# Antibody Fv replacements against a cupin type-2 domain protein

The target is a cupin type-2 domain-containing protein from Anaerolineae, possibly one domain of a larger protein. Its site is mostly loops, including the C-terminal tail of this sequence, with a patch of adjoining strands.

Target sequence: MKESEVMIKTETVRVRIMSLEPRETADWHYHTEVTDDIFCLTGTIMVRMKEPDEAVELTPGKRCRIKPRRTHQLENPDEETATYLLIQGVGKYDFNVAGI

Starting Fv: VH: QVQLTESGPGLVAPSQSLSITCTVSGFKLSSSVMHWVRQPPGKGLEWLVVINFYDDEAYNSALKSRLSISKDNSKSQVFLKMNSLQTDDTAMYYCARFNGEAYWGQGTTLTVSS VL: DIELTQSPATLSVTPGDSVSLSCRASQSIENNLHWYQQKSHESPRLLIKYVSTSASGIPSRFSGSGSGTDFTLSINSVETEDFGMYFCQQTINTPLTFGGGTKLEIK

In silico complex, binder last:
């Protein structure tokens, strides 16, 4: 993930535009309080989640919601840069190791 | 394949600042979650800070006022800075990556002594 | 912060003995408990993740159990290479915390 645009940052809400390079896979993680809402803007985003195992492919205009404490990973499966809107909230933001 | 290598100053005087570099290979830093952990001689492990692929940071609250983390994805480097060093900051400093496995560097020793 | 209390502080055993190491959390951490081995002058080595899942390349004599606040690492038939320090770690909340360790030493 090379670039971000921070649109909103408060103590309880974060709204950002993120990008994934071609074939990039982000590390597994979870949050204890915030919900992640992921909206694909360009390209393709694969969202993988655990317990239960689930994979959702996002094309432009599609979204995925990830509840607190659900371990997840994002991947760009394609050869083009993908971008997405990330909404995190409401709640205290944290970032937890999940991929041990 | 996966390697993490810390480098730092070794010996510093009290009140000075620490700067440690973790150089990584075998994975993309830009999509990784990176941690710093320290271990005082003969003691347990103390988590310091994490930086994620959103460039969000979370700090050990007792040390937050003295710590900063940053990275340079193009150089595959993660940096730890600690200000106002005290003798009880003497420890082995590790960088670590947790993703399906736990990867630790070999550590670099910091001694804070007058 | 979540405190992890390990007991005993030291276990003295003969190779071939079976042992259990305890880790207790100050509040529920569900299954977010991991075990590490650390030998002198080495970095920590992950043994067990998420209470009971073996890490890659870990001998089957290492196993984990427990949930919530009480967790156990078991070593069946201790071998000479198993002597060293053992730490538990929680990852449910930041700050991530480690137990104080159990030293496994030769009797």
């Amino acid at each position: 993930m090379k670039e971000s645009e921070v649109m909103i940052k408060t103590e309880t809400v974060r709204v950002r535009i993120m990008s994934l390079e071609p074939r990039e896979t982000a590390d597994w993680h979870y949050h204890t309080e915030v919900t992640d809402d992921i909206f694909c803007l360009t390209g393709t985003i694969m969202v993988r989640m655990k317990e239960p195992d689930e994979a959702v492919e996002l094309t432009p205009g599609k979204r995925c919601r990830i509840k607190p404490r659900r371990t997840h990973q994002l991947e760009n499966p394609d050869e083009e840069t993908a971008t997405y809107l990330l909404i995190q909230g409401v709640g205290k933001y944290d970032f937890n190791v999940a991929g041990i | 394949q996966v390697q993490l290598t810390e480098s730092g100053p070794g010996l510093v005087a009290p009140s000075q600042s620490l700067s440690i570099t973790c150089t990584v290979s075998g994975f993309k830093l830009s999509s990784s979650v990176m941690h710093w952990v320290r271990q005082p001689p003969g003691k347990g492990l103390e988590w310091l800070v994490v930086i994620n692929f959103y460039d969000d940071e979370a700090y050990n609250s007792a040390l937050k006022s003295r710590l900063s983390i940053s990275k340079d994805n193009s150089k595959s480097q993660v940096f730890l800075k600690m200000n106002s060093l005290q003798t009880d900051d003497t420890a082995m400093y590790y960088c670590a990556r947790f993703n399906g496995e736990a990867y630790w560097g070999q550590g670099t020793t910091l001694t804070v002594s007058s | 912060d979540i405190e992890l209390t390990q007991s005993p502080a030291t276990l003295s055993v003969t190779p071939g003995d079976s042992v259990s190491l305890s880790c207790r959390a100050s509040q529920s951490i569900e299954n977010n408990l991991h075990w590490y081995q650390q030998k002198s002058h080495e970095s920590p080595r992950l043994l067990i993740k998420y209470v009971s899942t073996s890490a890659s390349g870990i001998p089957s004599r290492f196993s984990g159990s427990g949930s919530g606040t009480d967790f156990t690492l078991s070593i069946n038939s201790v071998e000479t290479e198993d002597f060293g320090m053992y730490f538990c770690q929680q990852t449910i909340n930041t700050p991530l915390t480690f137990g104080g360790g159990t030293k496994l030493e030769i009797k």

Numbering is sequential along each chain. Antibody residues are marked heavy or light, and all others belong to the target. The site mixes charged residues (Arg14, Arg16, Glu24, Asp27) with hydrophobic ones (Met1, Met18, Leu86, Phe95, Val97, Ile100).

All structures, and all judgments of whether binding rises, falls or holds, are computed rather than measured. Each design is compared with the current lead, initially the starting Fv.

## Heavy Tyr54Trp + Asp56Leu

The heavy Tyr54Trp + Asp56Leu replacements are predicted to reduce affinity. In the current lead, heavy Tyr54 lies against Met1, Arg16, Met18 and Leu86, while heavy Asp56 forms salt bridges with Arg14 and Arg16 and hydrogen-bonds to Tyr93. The variant cannot be placed reliably on the target. Leucine cannot make those polar bonds, a likely cost, although the two replacements are not separated.

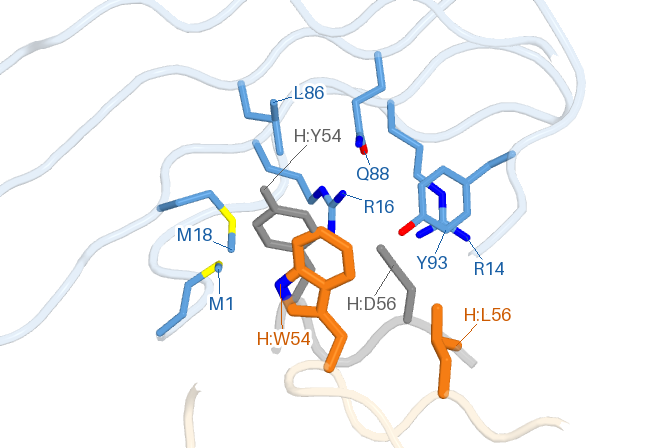
Heavy Tyr54Trp + Asp56Leu near Arg14, Arg16, Met18 and Tyr93, with old side chains gray, new ones orange and target residues blue. Dashes in these pictures mark polar contacts in a single prediction; the text counts only contacts that most of the models share.

## Heavy Ser30Tyr + Phe98Met

In the heavy Ser30Tyr + Phe98Met variant, the modelled interaction weakens. Heavy Ser30 normally hydrogen-bonds to Glu24 and the Met1 backbone, and heavy Phe98 rests on Val97 and Ile100. No dependable structure emerges, so crowding by tyrosine and loss of the phenylalanine ring both remain possible causes.

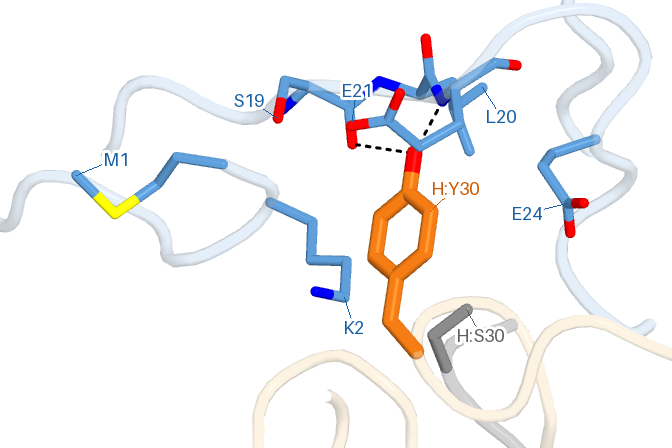
Heavy Ser30Tyr with target Met1, Glu21 and Glu24.

## Heavy Tyr54Ile + light Thr91Ile

The heavy Tyr54Ile + light Thr91Ile design is expected to bind less tightly than the current lead. It replaces the ring beside Met18 and Leu86, along with a small residue whose backbone bonds to Tyr30. The new arrangement is uncertain, and neither replacement can be blamed alone.

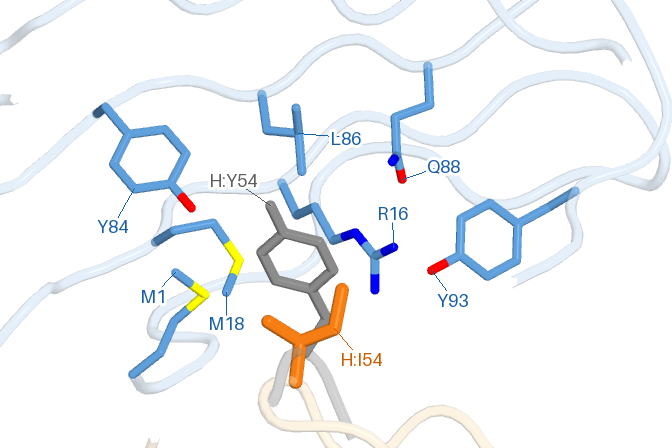
Heavy Tyr54Ile with target Met1, Arg16, Met18 and Leu86.

## Light Leu96Glu

The light Leu96Glu replacement is neutral for predicted affinity and is not kept. Leucine sits against Val97, whereas glutamate only grazes Asn96 and Val97. Elsewhere, light Glu30 gains a salt bridge with Arg69 and light Asn32 a hydrogen bond to Tyr30, while heavy Asp56 comes near the like-charged Glu3. These gains and losses may cancel.

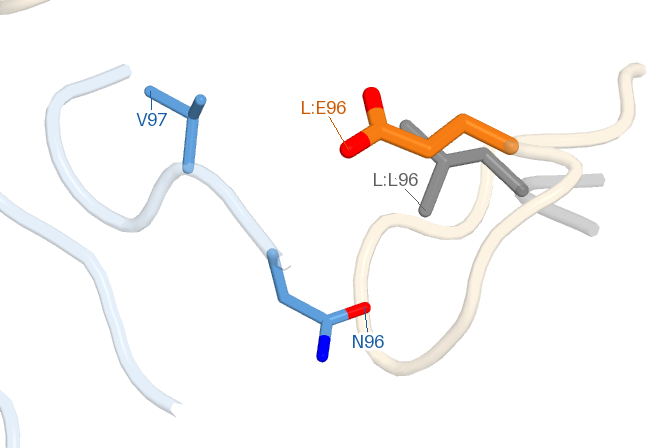
Light Leu96Glu with target Asn96 and Val97.

## Heavy Asp56Tyr

In the heavy Asp56Tyr variant, the computed interaction weakens. The complex is too uncertain to show what tyrosine touches, but it lacks the negative charge that pairs aspartate with Arg14 and Arg16. Since this replacement stands alone, it suggests that the arginines favor an acidic partner.

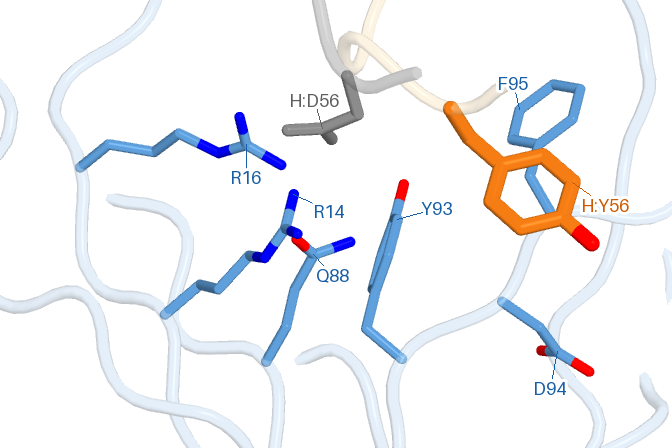
Heavy Asp56Tyr with target Arg14, Arg16 and Tyr93.

## Light Ile92His

The light Ile92His design is predicted to bind far more tightly than the current lead, and takes its place. Both residues hydrogen-bond to Tyr30 through their backbone, so the local contact does not explain the gain. The differences lie along the target's tail: heavy Asn99, light Tyr50 and light Lys49 gain hydrogen bonds to the backbones of Ala98, Gly99 and Ile100, respectively, while light Leu46 leaves Ile100. A better-seated tail is a plausible indirect cause.

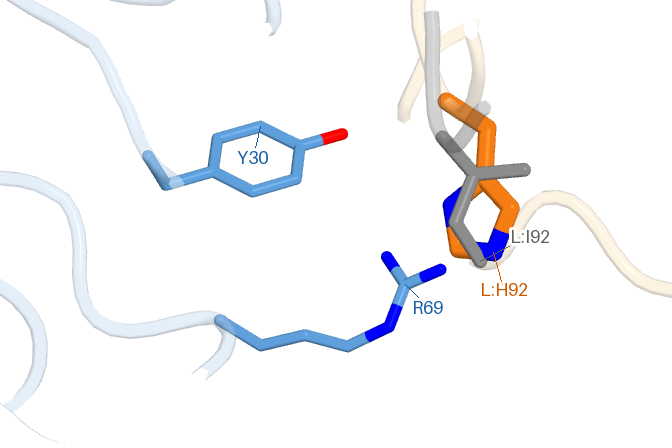
Light Ile92His with target Tyr30 and Arg69.

## Light Thr91Leu + His92Phe

The light Thr91Leu + His92Phe replacements greatly reduce predicted affinity. In the current lead, light Thr91 presses against Val97, but leucine only brushes Val97 and Tyr30. Light Phe92 keeps the backbone bond to Tyr30 and adds contact with Arg69. Meanwhile, heavy Phe98 loses Ile100, and heavy Asn99 loses its packing against Asp27 and its bond to Trp28. The bulkier pair may disturb the neighboring CDR-H3.

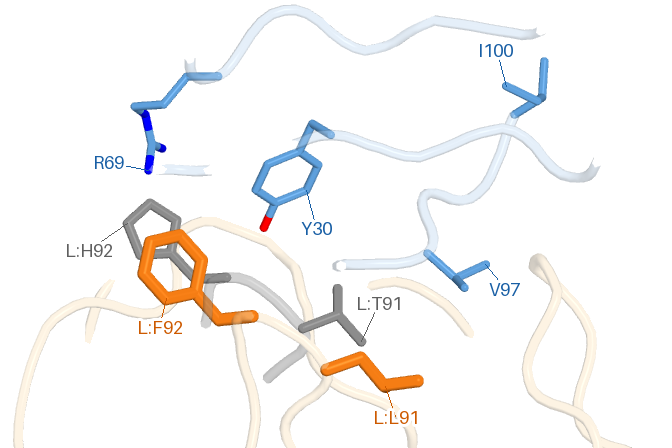
Light Thr91Leu + His92Phe with target Tyr30, Arg69, Val97 and Ile100.

## Heavy His35Phe + Asn52Met

In the heavy His35Phe + Asn52Met variant, the modelled interaction is much weaker. Beforehand, heavy His35 just reaches Val97, and heavy Asn52 hydrogen-bonds to Tyr93 while touching Phe95. The variant has no trustworthy placement. Losing the asparagine amide could matter, but so could exchanging histidine for a larger, nonpolar ring.

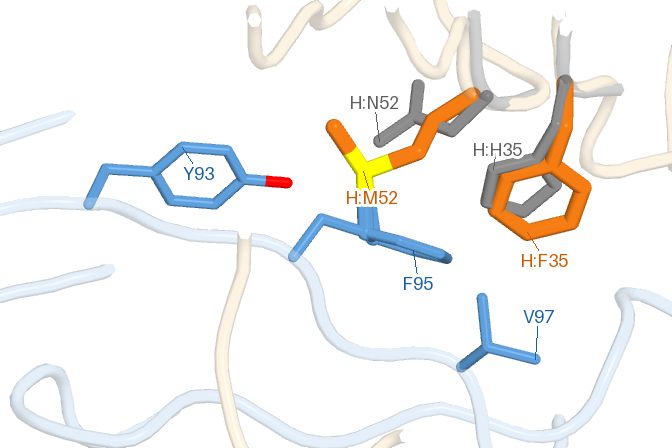
Heavy His35Phe + Asn52Met with target Tyr93, Phe95 and Val97.

## Heavy Phe53Pro

The heavy Phe53Pro design is expected to bind far less tightly than the current lead. Phenylalanine spans Met1, Ala26, Asp27, His29 and Phe95, and proline retains only Met1. Hydrogen bonds from heavy Ser30 to Met1 and Glu24, and from heavy Ser31 to Thr25, also disappear. The ring probably fills a hollow between target segments, and proline may additionally distort CDR-H2.

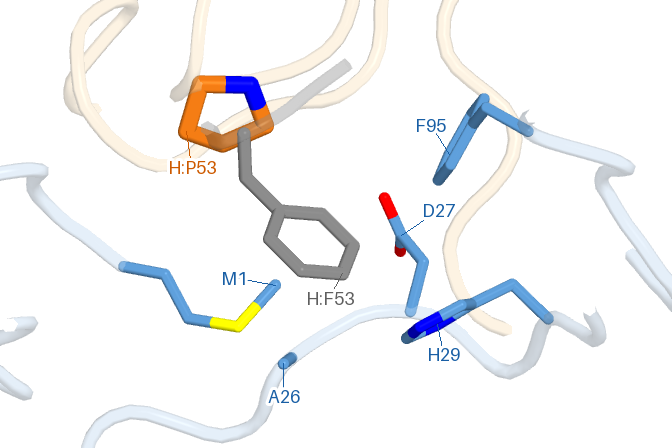
Heavy Phe53Pro with target Met1, Ala26, Asp27, His29 and Phe95.

## Heavy Asn99Gln

The heavy Asn99Gln replacement enhances predicted affinity and joins light Ile92His in the current lead. Like asparagine, glutamine lies against Asp27 and hydrogen-bonds to the backbones of Trp28 and Ala98. It also packs against Trp28. The extra methylene appears to add contact surface while preserving an amide suited to exposed backbone.

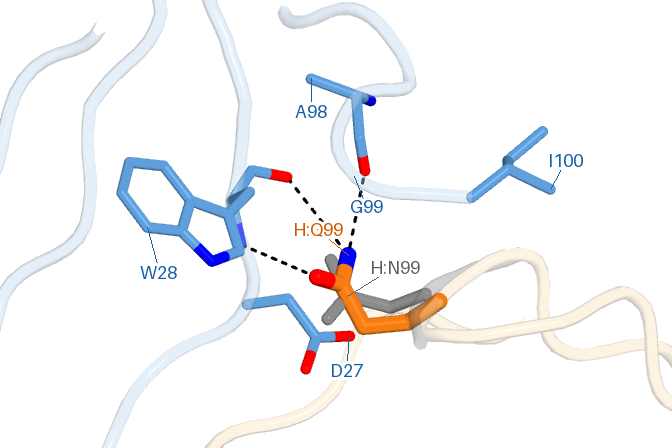
Heavy Asn99Gln with target Asp27, Trp28 and Ala98.

## Heavy Phe98Leu

In the heavy Phe98Leu variant, the computed interaction weakens sharply. Phenylalanine covers Val97 and Ile100, whereas leucine scarcely reaches Ile100. Light Tyr50 also loses its bond to the Ile100 backbone. Hydrophobicity alone seems insufficient, and holding the tail probably takes the reach and broad face of the ring.

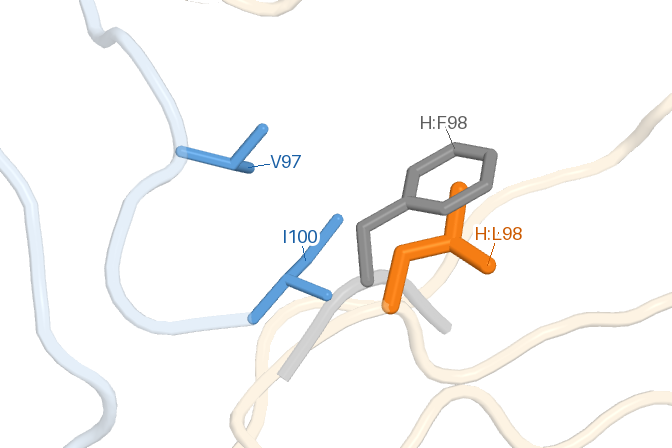
Heavy Phe98Leu with target Val97 and Ile100.

## Heavy Val33Tyr

The heavy Val33Tyr design is predicted to bind much less tightly than the current lead. Valine fits against Asp27 and Phe95, with its backbone bonded to Asp27. Tyrosine still touches both, reaches Val97, and hydrogen-bonds to His29 and the Asp27 backbone. However, the antibody shifts on the target, breaking bonds from heavy Ser30 to Met1 and Glu24 and from heavy Ser31 to Glu24. Accommodating the ring apparently costs more than its new contacts return.

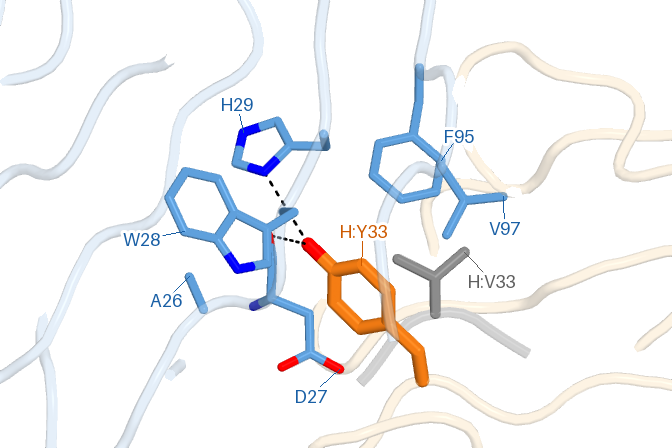
Heavy Val33Tyr with target Asp27, His29, Phe95 and Val97.

## Heavy Ser31Asn

The heavy Ser31Asn replacement leaves predicted affinity about the same and is not carried forward. Asparagine keeps serine's backbone bond to Asp27 and still engages Glu24 and Ala26, but bonds to the backbone of Met1 instead of Thr25. Glu24 gains a salt bridge with heavy Lys28 and loses its bond to heavy Ser30. This looks like an even exchange within a polar network.

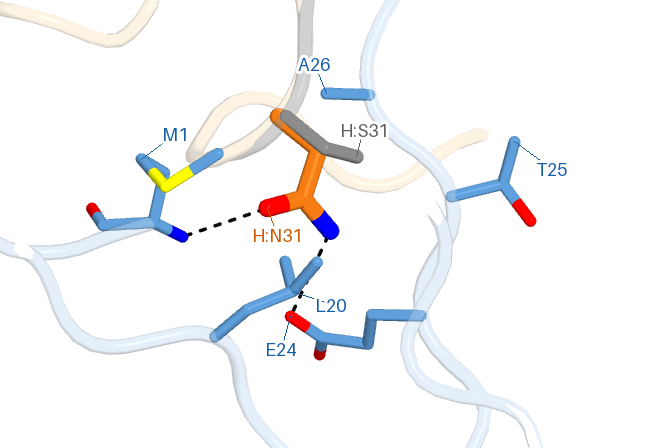
Heavy Ser31Asn with target Met1, Glu24, Thr25 and Ala26.

## Light Thr91Asp

In the light Thr91Asp variant, the modelled interaction is greatly weakened. Threonine's packing against Val97 gives way to a backbone bond with Tyr30. Heavy Gln99 and light Lys49 lose their bonds to the tail backbone, although other tail contacts form. Placing a charge beside the hydrophobic Val97 and Ile100 may carry a substantial desolvation cost.

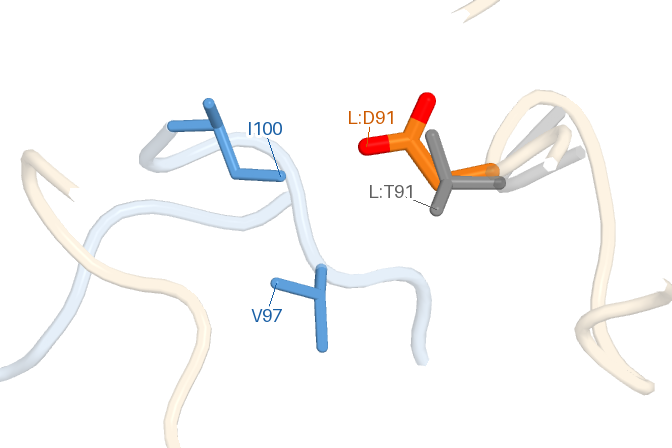
Light Thr91Asp with target Val97 and Ile100.

## Heavy Ser32Phe

The heavy Ser32Phe design is expected to bind far less tightly than the current lead. Serine only skims Asp27, and phenylalanine makes fuller contact. Next door, however, heavy Ser31 loses its hold on Glu24 and Ala26. As with heavy Val33Tyr, added bulk seems to dislodge the neighboring part of CDR-H1.

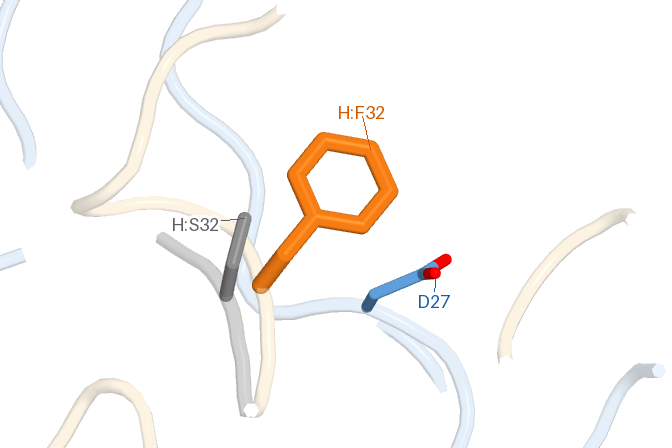
Heavy Ser32Phe with target Asp27.

## Heavy Ala58Phe + Glu101Gly

The heavy Ala58Phe + Glu101Gly replacements enhance predicted affinity, and both enter the current lead. Heavy Ala58 has no consistent target contact, whereas phenylalanine lies across Tyr93, Asp94 and Phe95. Heavy Glu101 hardly meets Ile100, and glycine likewise only grazes Gly99 and Ile100. Heavy Gln99 gains contact with Gly99, while heavy Ser31 loses Ala26. The new aromatic surface is an appealing explanation, but glycine may also help CDR-H3 settle against the tail, so the credit belongs to the pair.

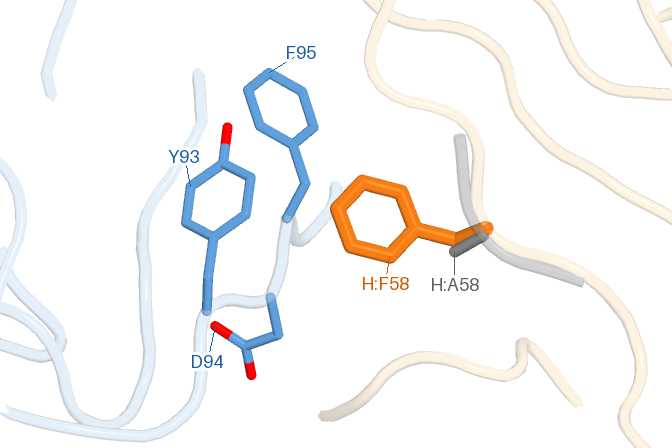
Heavy Ala58Phe with target Tyr93, Asp94 and Phe95.

## Heavy Ser32Gly

In the heavy Ser32Gly variant, the computed interaction is preserved, and the current lead stands. Both residues make only glancing contact with Asp27. The heavy Lys28 salt bridge to Glu21, the heavy Asn52 bond to Tyr93 and the heavy Tyr54 contact with Phe95 vanish without evident cost. Taken with heavy Ser32Phe, this suggests that small size matters more here than the hydroxyl.

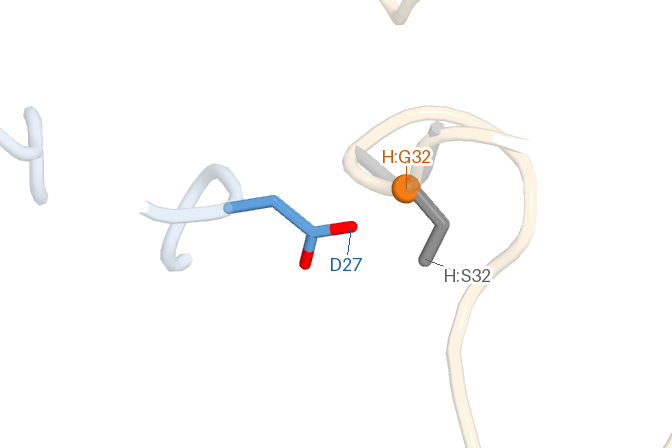
Heavy Ser32Gly with target Asp27.

## Heavy Tyr54Trp + Asp56Leu on the current lead

The design carrying heavy Tyr54Trp + Asp56Leu is predicted to bind far less tightly than the current lead. This time the contacts can be read. Tryptophan leaves Met1, keeps tyrosine's other partners, reaches His29, His31 and Gln88, and hydrogen-bonds to Arg16 and Tyr84. Leucine lies against Arg14, Arg16 and Tyr93 without aspartate's salt bridges or hydrogen bond, and heavy Asn52 also loses its bond to Tyr93. Broader packing apparently cannot repay the lost charge pairing, consistent with heavy Asp56Tyr, though tryptophan's own effect is not isolated.

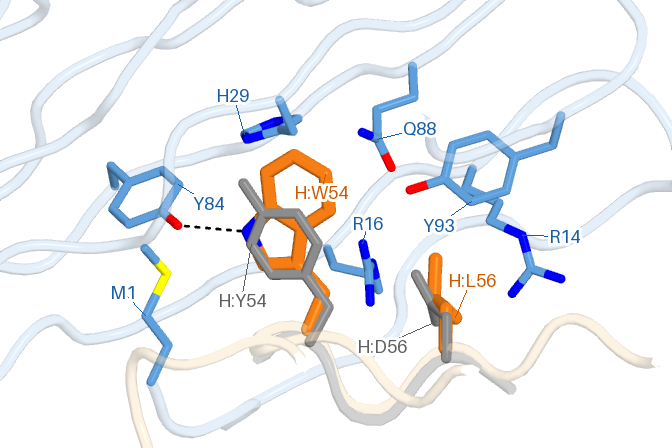
Heavy Tyr54Trp + Asp56Leu with target Arg14, Arg16, His29, Tyr84 and Tyr93.

## Heavy Ala58Phe + Asn99Gln + Glu101Gly + light Ile92His

The best design overall: VH: QVQLTESGPGLVAPSQSLSITCTVSGFKLSSSVMHWVRQPPGKGLEWLVVINFYDDEFYNSALKSRLSISKDNSKSQVFLKMNSLQTDDTAMYYCARFQGGAYWGQGTTLTVSS VL: DIELTQSPATLSVTPGDSVSLSCRASQSIENNLHWYQQKSHESPRLLIKYVSTSASGIPSRFSGSGSGTDFTLSINSVETEDFGMYFCQQTHNTPLTFGGGTKLEIK

It is predicted to bind far more tightly than the starting Fv, and its interface is modelled with confidence. In this complex, light His92 also touches and hydrogen-bonds to Arg69.

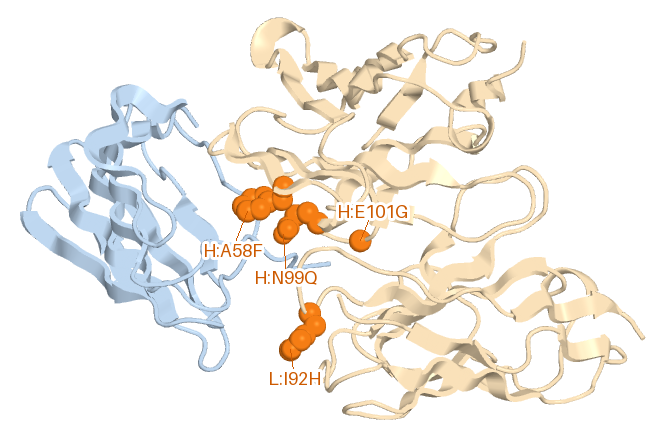
The whole final complex, with the target pale blue, the antibody pale orange and side chains that differ from the start as orange spheres.

## What this target wants from a binder

The predictions favor an aromatic core supplied by the heavy chain: heavy Phe53 between Met1, His29 and Phe95, and heavy Phe98 on Val97 and Ile100. Heavy Tyr54 covers Met18 and Leu86, though it is never varied alone. Heavy Phe58 extends the core toward Tyr93 and is favored together with heavy Gly101.

Around this core, they favor matched polar groups: acidic heavy Asp56 facing Arg14 and Arg16, the longer amide of heavy Gln99 by Trp28 and the tail backbone, and light His92 near Tyr30 and Arg69. Heavy Arg97 pairs with Asp27 in both the starting and final models but is untested.

The predictions disfavor large rings at heavy positions 32 and 33, loss of the rings at heavy 53 and 98, loss of the charge at heavy 56, and an acid in place of light Thr91. Heavy position 31 tolerates asparagine, and light position 96 tolerates glutamate. Extra contact at one residue appears to be a poor trade when it displaces CDR-H1 from the target loop around Glu24.